# Antibody Fv designs against PilT

The target was the twitching motility protein PilT from *Endozoicomonas montiporae*.

Target sequence: MNIDKILQLLADKKGSECFFTVGIPPNLKIGKSIHNVGSTVLTSEQANQSIRAFMGEERFEQFAKNKECNYGYNLKDVGRFRISAFFQKSEPGMVIL

Starting Fv, numbered sequentially along each chain: VH: QVQLQQSGSELVRPGASVKLSCKASGYTFTEYKIHWVKQRPGQGLEWIGTIDPADGDTYYDEKFKNKATLTVDTSSSTAFMQLSSLTSEDSAVYFCTREYLEGGILQLFGYWGQGTLVTVSA VL: QAVVTQESALTTSPGETVTLTCRSSTGAVTDSHWVNWVQEKPDHFFTGLIGDTDKRFPGVPARFSGSLIGHKAALTITGAQTEDESVYFCALVYFRRAVFGGGTKLTVL

Backbone model:
């Protein structure tokens, strides 16, 4: 899953948060409401592959070791985001602000 | 059902301004952006710009940022485009479109108005 | 600024499969371009066909499909019908903006 596309959508809709966790579709908080991004429920494999591709190998290796990761991300011409990555029940997830 | 009803044809003189309207119905007006598109005879489509009805935020193609001004009136669910300093190159059919956004799918041009013909004639 | 290029005209026959392409002057067309396809029927009657590369707009017949082929976007009509005679535009979508191709006139004889 291309997380940069999801962040473009979050910025375009002026949303506050993106949730990317195993067991549910990715979703966005826009105003007071939660909106699914597609109908595809994220699997463990999809979440791992997507987060790894998004963070890059070096950051993902540290994330997997430490079980958490927080950093700033600048998506050119779109905006700046705060990334909070974590493991829940041994599955990776992210909340993006 | 989503409908975009555009204002009628305009015949205007060079140097004048014109304000075109696009009245939306069948959905919550502030939830989706409106885009404006130009079609000259024998030419393709040109994207002019977009407006977010929720806060009035706009973004224009460079070719149109000194030509077009996009506004909305949320109380009437209507989007407007003003074209200024008209020349013969502004003679065209102008469309408003509403984006379609479902399940993360972004189709900027899912719903179309019927178009408004603007003719600039001396 | 990107220039988006399409075939100016294509001719096909009822029942045939035809593919229209959409190319960018700046490089390969990717899923990050959110490719849109739009159909223009006579008298400036426009409808959206495809968004985000391959996602059909509601009500669009299944014979229309979108894809990325090589470095281009493609619209494929599998089993063309006479009512498919139209002009087809692609658009590459960026954050907040879009660039249209020149349009392809499809003739179905």

All structures and binding outcomes described here were predicted by computation, and none was measured.

## Around the N-terminal helix

Trial 1, VL D31N/F95Y, sharply decreased predicted affinity relative to the starting design. In CDR-L1, D31 had only grazed target N2 and K5, while F95 in CDR-L3 had packed against target A11, D12 and V78. The variant could not be placed with confidence. An added hydroxyl may suit that partly nonpolar patch poorly, but the two edits could not be separated.

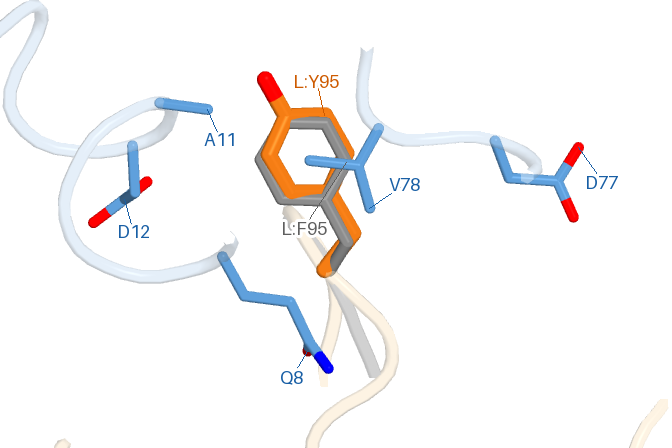
VL F95Y near target Q8, A11, D12, D77 and V78, with the old side chain gray, the new one orange and target residues blue. Throughout, dashed lines are the polar contacts of just the one model drawn; only those that persist from model to model count as bonds in the text.

Trial 2, VL D52I, underperformed by a wide margin in silico. This CDR-L2 aspartate had formed a salt bridge with K5 on the target helix, and the variant had no reliable pose. Isoleucine cannot pair with a lysine's charge, which probably explained the loss.

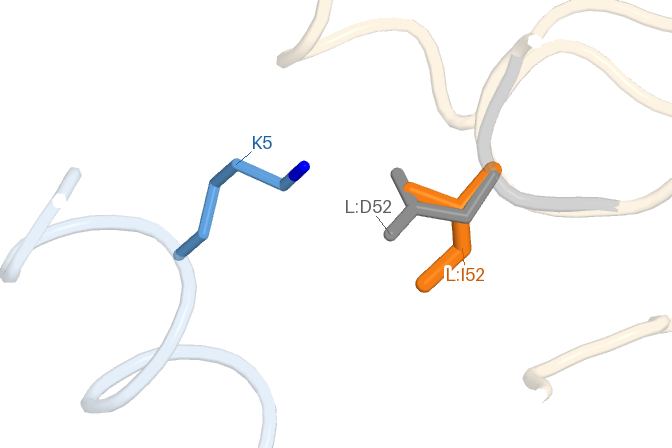
VL D52I, laid onto the earlier design's pose, with target K5.

In trial 3, VH D52F/D55E caused a large decrease in predicted affinity. Both CDR-H2 aspartates had made salt bridges with target K14, just beyond the helix, and no dependable pose emerged without them. One edit removed a charge and the other extended its reach, so either could have disturbed the pairing. The starting sequence remained the working design.

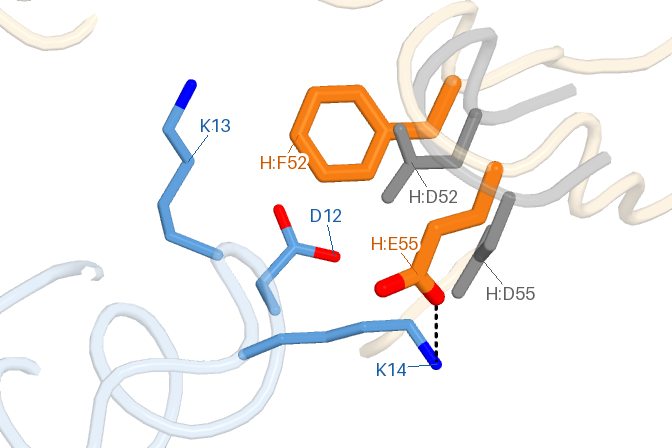
VH D52F/D55E with target D12, K13 and K14.

## CDR-H3 near target V37

Predicted affinity increased with VH G104L in trial 4. The glycine had barely reached target L9, V37 and G38, whereas leucine packed against target L28 and V37, plausibly filling vacant hydrophobic space. Elsewhere, VL Y94 gained a hydrogen bond to the backbone of target K76, and VL F95 gained packing and a backbone hydrogen bond with target Q8. The edit entered the working design.

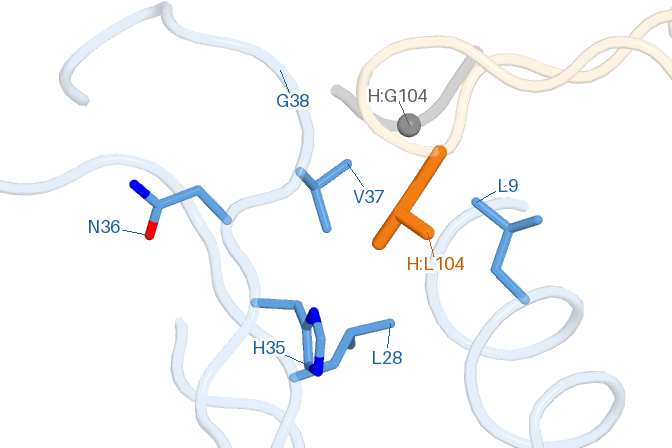
VH G104L with target L9, L28, H35, N36, V37 and G38.

Trial 5, VH L104F, left predicted affinity about level. The ring kept the contact with target L28 and reached L9, I30 and H35 in place of V37. The site appeared to accept either hydrophobic side chain without rewarding extra size, and leucine stayed.

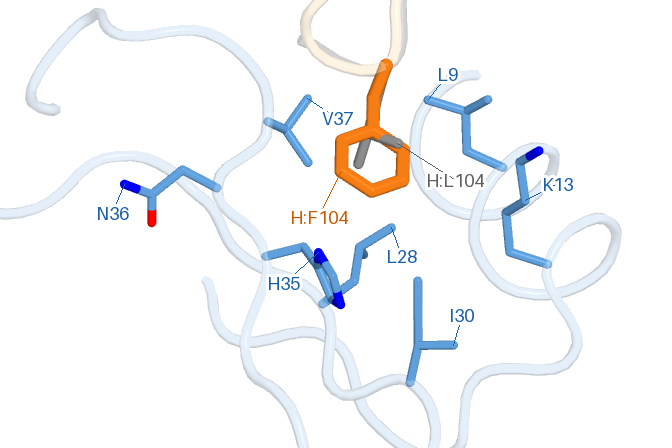
VH L104F with target L9, K13, L28, I30, H35, N36 and V37.

## CDR-L1 and CDR-L3 along the helix

VL D31W, in trial 6, greatly underperformed the working design in silico. By this stage D31 hydrogen-bonded to target N2 and, through its backbone, to target K5. The tryptophan variant yielded no trustworthy pose, perhaps because a bulky ring could not replace a small polar group at the start of the helix.

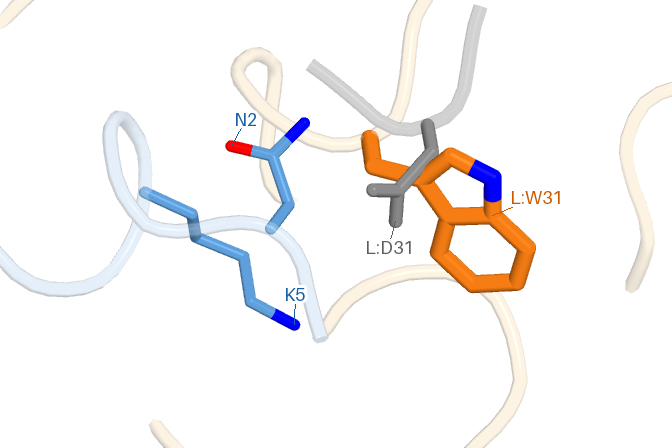
VL D31W with target N2 and K5.

In trial 7, VL H33F increased predicted affinity and was carried forward. The histidine had made no consistent target contact. With phenylalanine, the backbone at this position hydrogen-bonded to target K5, while VL S32 lost its bond to target N2. Because the new contact did not involve the ring, the benefit may have come indirectly, through the shape of CDR-L1.

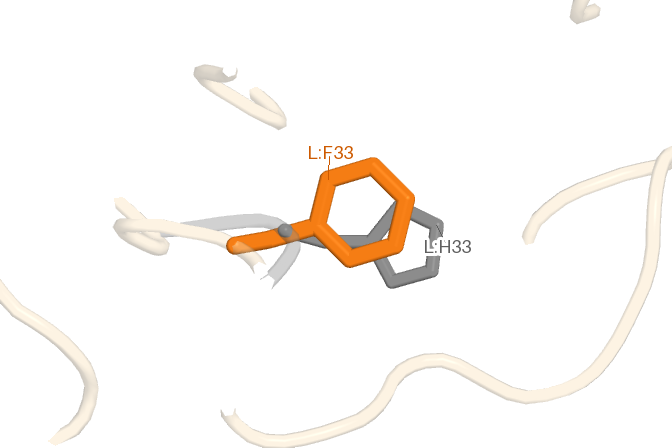
VL H33F, with no target residue close enough to be drawn.

Trial 8, VL Y94L/R96H, decreased predicted affinity. Y94 had packed against target Q8 and V78 and hydrogen-bonded to the target K76 backbone, whereas leucine merely brushed Q8. At VL 96, a salt bridge with target D12 became a hydrogen bond and packing. VH E31 and K33 gained hydrogen bonds to target K13 and D12, respectively, and VL D31 lost its side-chain bond to target N2. Losing the tyrosine's contacts was a plausible cause, although neither edit was isolated.

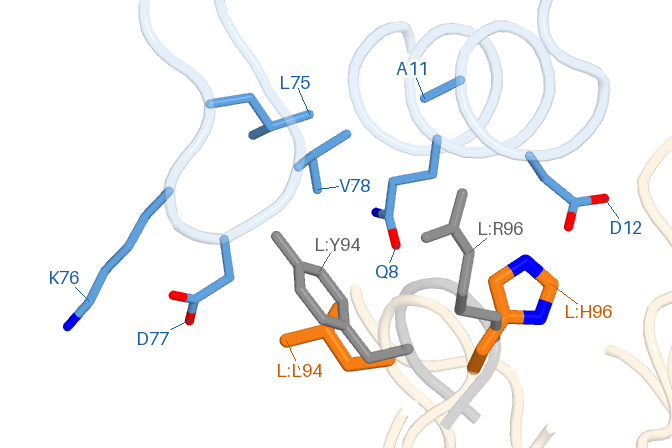
VL Y94L/R96H with target Q8, A11, D12, L75, K76, D77 and V78.

With VH D55Y/VL W34K in trial 9, predicted affinity decreased steeply. VH 55 traded its salt bridge with target K14 for packing. In CDR-L1, W34 had lain against target K5, Q8 and L9, but lysine only skimmed K5 and Q8. The pose shifted, breaking the VH D52 salt bridge to target K14 and the VL F33 backbone bond to target K5. Either the lost acid or the lost ring could have contributed.

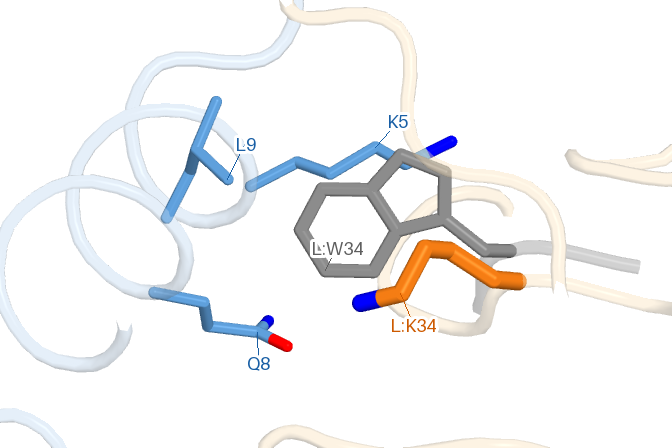
VL W34K with target K5, Q8 and L9.

## CDR-H3 near target G38

Trial 10, VH G103Y, made no appreciable difference in silico. Glycine had lightly touched target V37 and G38, while tyrosine packed on G38 and formed a backbone-to-backbone hydrogen bond with it. VH L104 also reached target H35, and VH I105 reached target V37 and G38. The added contacts did not explain the flat result.

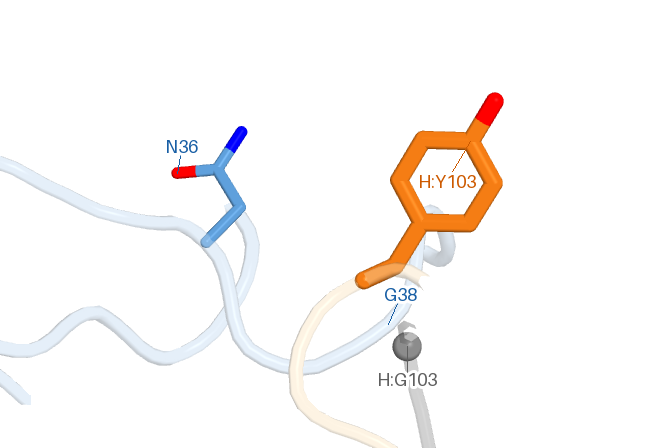
VH G103Y with target N36 and G38.

Predicted affinity also held steady in trial 11, VH G103Y/VL S32P. The CDR-H3 contacts of trial 10 reappeared. VL S32 had been marginal to target N2, K5 and Q8, whereas proline packed on target D4 and made a backbone hydrogen bond to Q8. Possibly offsetting this, VL D31 lost its bonds to target N2 and K5, and VH D52 its salt bridge to target K14.

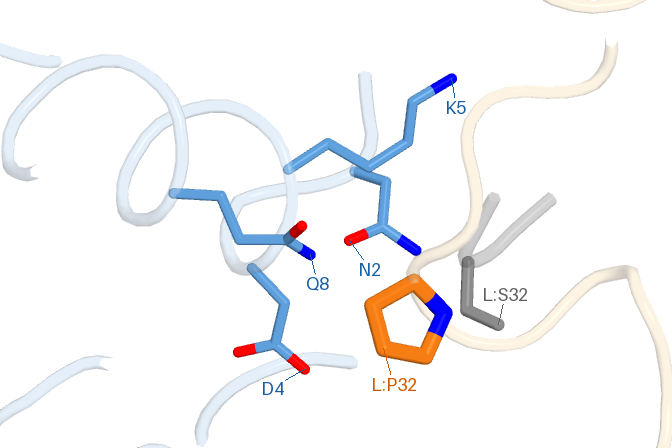
VL S32P with target N2, D4, K5 and Q8.

VH G103D, in trial 12, performed on a par with the working design in silico. Aspartate packed on target G38, and VL S32 gained a backbone hydrogen bond to target Q8. With glycine, tyrosine and aspartate faring alike, this position seemed permissive. Nothing from trials 8 to 12 was retained.

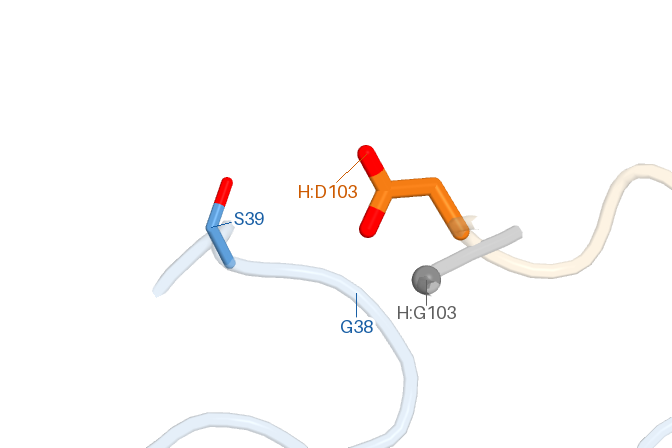
VH G103D with target G38 and S39.

## The helix face and the region around target V78

In trial 13, VL Y94E/F95W left predicted affinity essentially unchanged. Glutamate gave up the tyrosine's contacts with target K76 and V78 and scarcely touched Q8. Tryptophan preserved the packing of F95 on target Q8, A11, D12, D77 and V78, but hydrogen-bonded to the D77 backbone instead of Q8. VH E31 and L101 gained contacts with target K13, while salt bridges from VH D57 to target K14 and VL R96 to target D12 disappeared. Gains and losses may have cancelled.

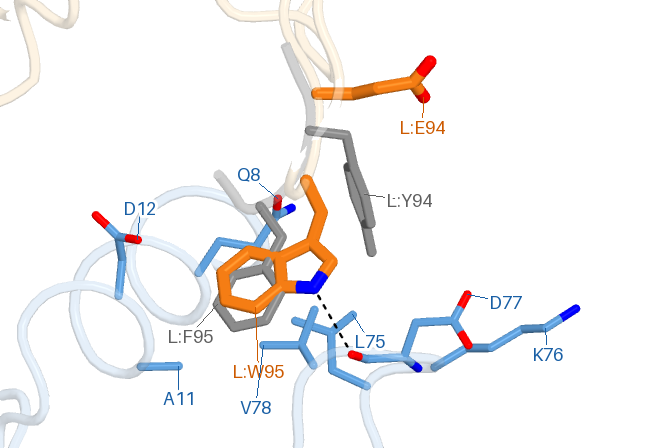
VL Y94E/F95W with target Q8, A11, D12, L75, K76, D77 and V78.

Trial 14, VL Y94D, underperformed in silico. Aspartate kept only a faint contact with target Q8, although VH L101 and L104 gained packing on target K13 and H35, respectively. This single edit suggested that the tyrosine's reach to target K76 and V78 was useful, and that something in trial 13, perhaps the tryptophan, had compensated for its loss.

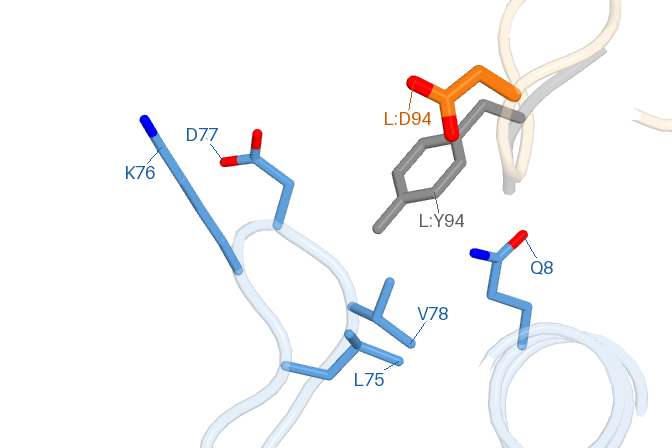
VL Y94D with target Q8, L75, K76, D77 and V78.

A large decrease in predicted affinity followed VL W34E in trial 15. The tryptophan's packing across target K5, Q8 and L9 shrank to a glancing contact with K5. Despite its complementary charge, glutamate formed no salt bridge there. Together with trial 9, this pointed to a need for a broad aromatic surface against the helix.

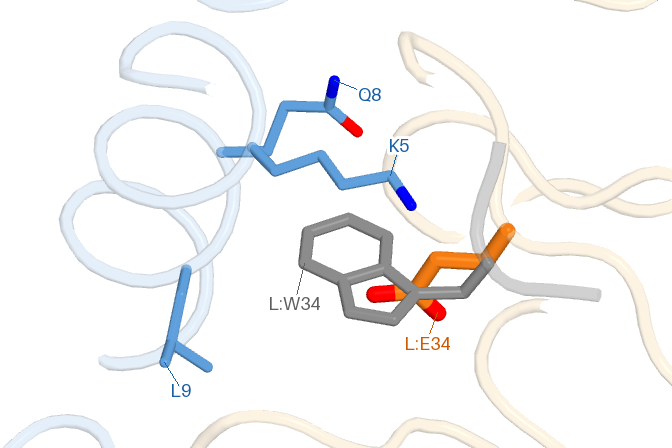
VL W34E with target K5, Q8 and L9.

Trial 16, VH E99T/L104G, underperformed markedly in silico. In CDR-H3, threonine lost the E99 salt bridge to target K13, and glycine replaced leucine's packing on target V37 with a slight touch on G38. VL F95 lost contact with target D77 and VL R96 its salt bridge to target D12, while VL S32 gained a backbone bond to target Q8. Trial 4 implicated the return to glycine, but the share due to E99T was unknown. The working design remained that of trial 7.

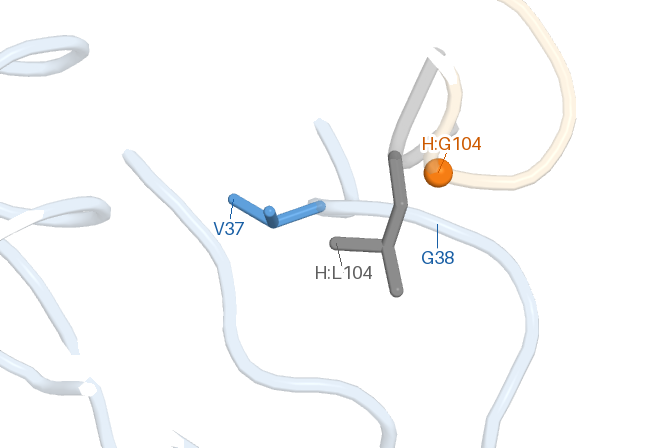
VH L104G with target V37 and G38.

In trial 17, VL D31T/R96F strongly increased predicted affinity, and both edits were kept. Threonine preserved the aspartate's side-chain hydrogen bond to target N2 and its backbone bonds to N2 and K5. Phenylalanine replaced the salt bridge to target D12 with packing on L9 and D12. VL S32 gained a backbone bond to target Q8, while VL F95 lost target D77, and VH D52 and E99 lost their salt bridges to target K14 and K13. Better nonpolar coverage of the helix was a possible explanation, but neither edit was tested alone.

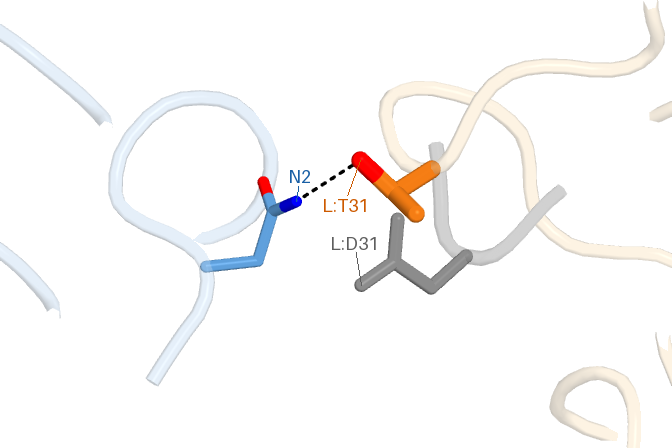
VL D31T with target N2.

## The resulting interface

The best design combined VH G104L with VL D31T/H33F/R96F. It far outperformed the starting design in silico, and its interface was predicted with confidence.

Final sequence: VH: QVQLQQSGSELVRPGASVKLSCKASGYTFTEYKIHWVKQRPGQGLEWIGTIDPADGDTYYDEKFKNKATLTVDTSSSTAFMQLSSLTSEDSAVYFCTREYLEGLILQLFGYWGQGTLVTVSA VL: QAVVTQESALTTSPGETVTLTCRSSTGAVTTSFWVNWVQEKPDHFFTGLIGDTDKRFPGVPARFSGSLIGHKAALTITGAQTEDESVYFCALVYFFRAVFGGGTKLTVL

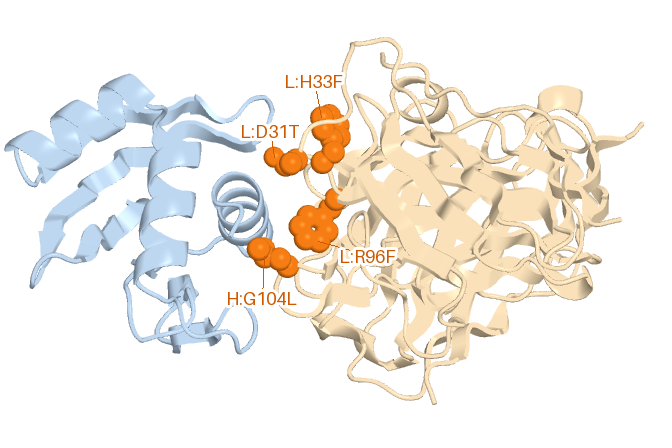
The whole final complex, with the target pale blue, the binder pale orange and side chains that differ from the start shown as orange spheres.

The predictions favored aromatic packing along the target's N-terminal helix: VL W34 on K5, Q8 and L9, VL F95 on Q8, A11 and D12, and VL F96 on L9 and D12. VL F95 and Y94 extended this surface to target V78, with the tyrosine also bonding to the target K76 backbone. VH 104 was best served by leucine or phenylalanine, with leucine finally resting on target K5, I6 and V37. In CDR-L1, the models favored a small polar residue at VL 31, beside target N2, and phenylalanine at VL 33.

Charge pairing persisted between VL D52 and target K5, VH K33 and target D12, and VH D55 and D57 and target K14, whereas the salt bridges of VH D52, VH E99 and VL R96 were absent from the best design. The predictions argued against a charged residue at VL 34, tryptophan at VL 31, isoleucine at VL 52, aspartate at VL 94 and glycine at VH 104. Paired edits that disturbed the CDR-H2 aspartates also fared poorly, and added contacts at VH 103 brought no predicted benefit.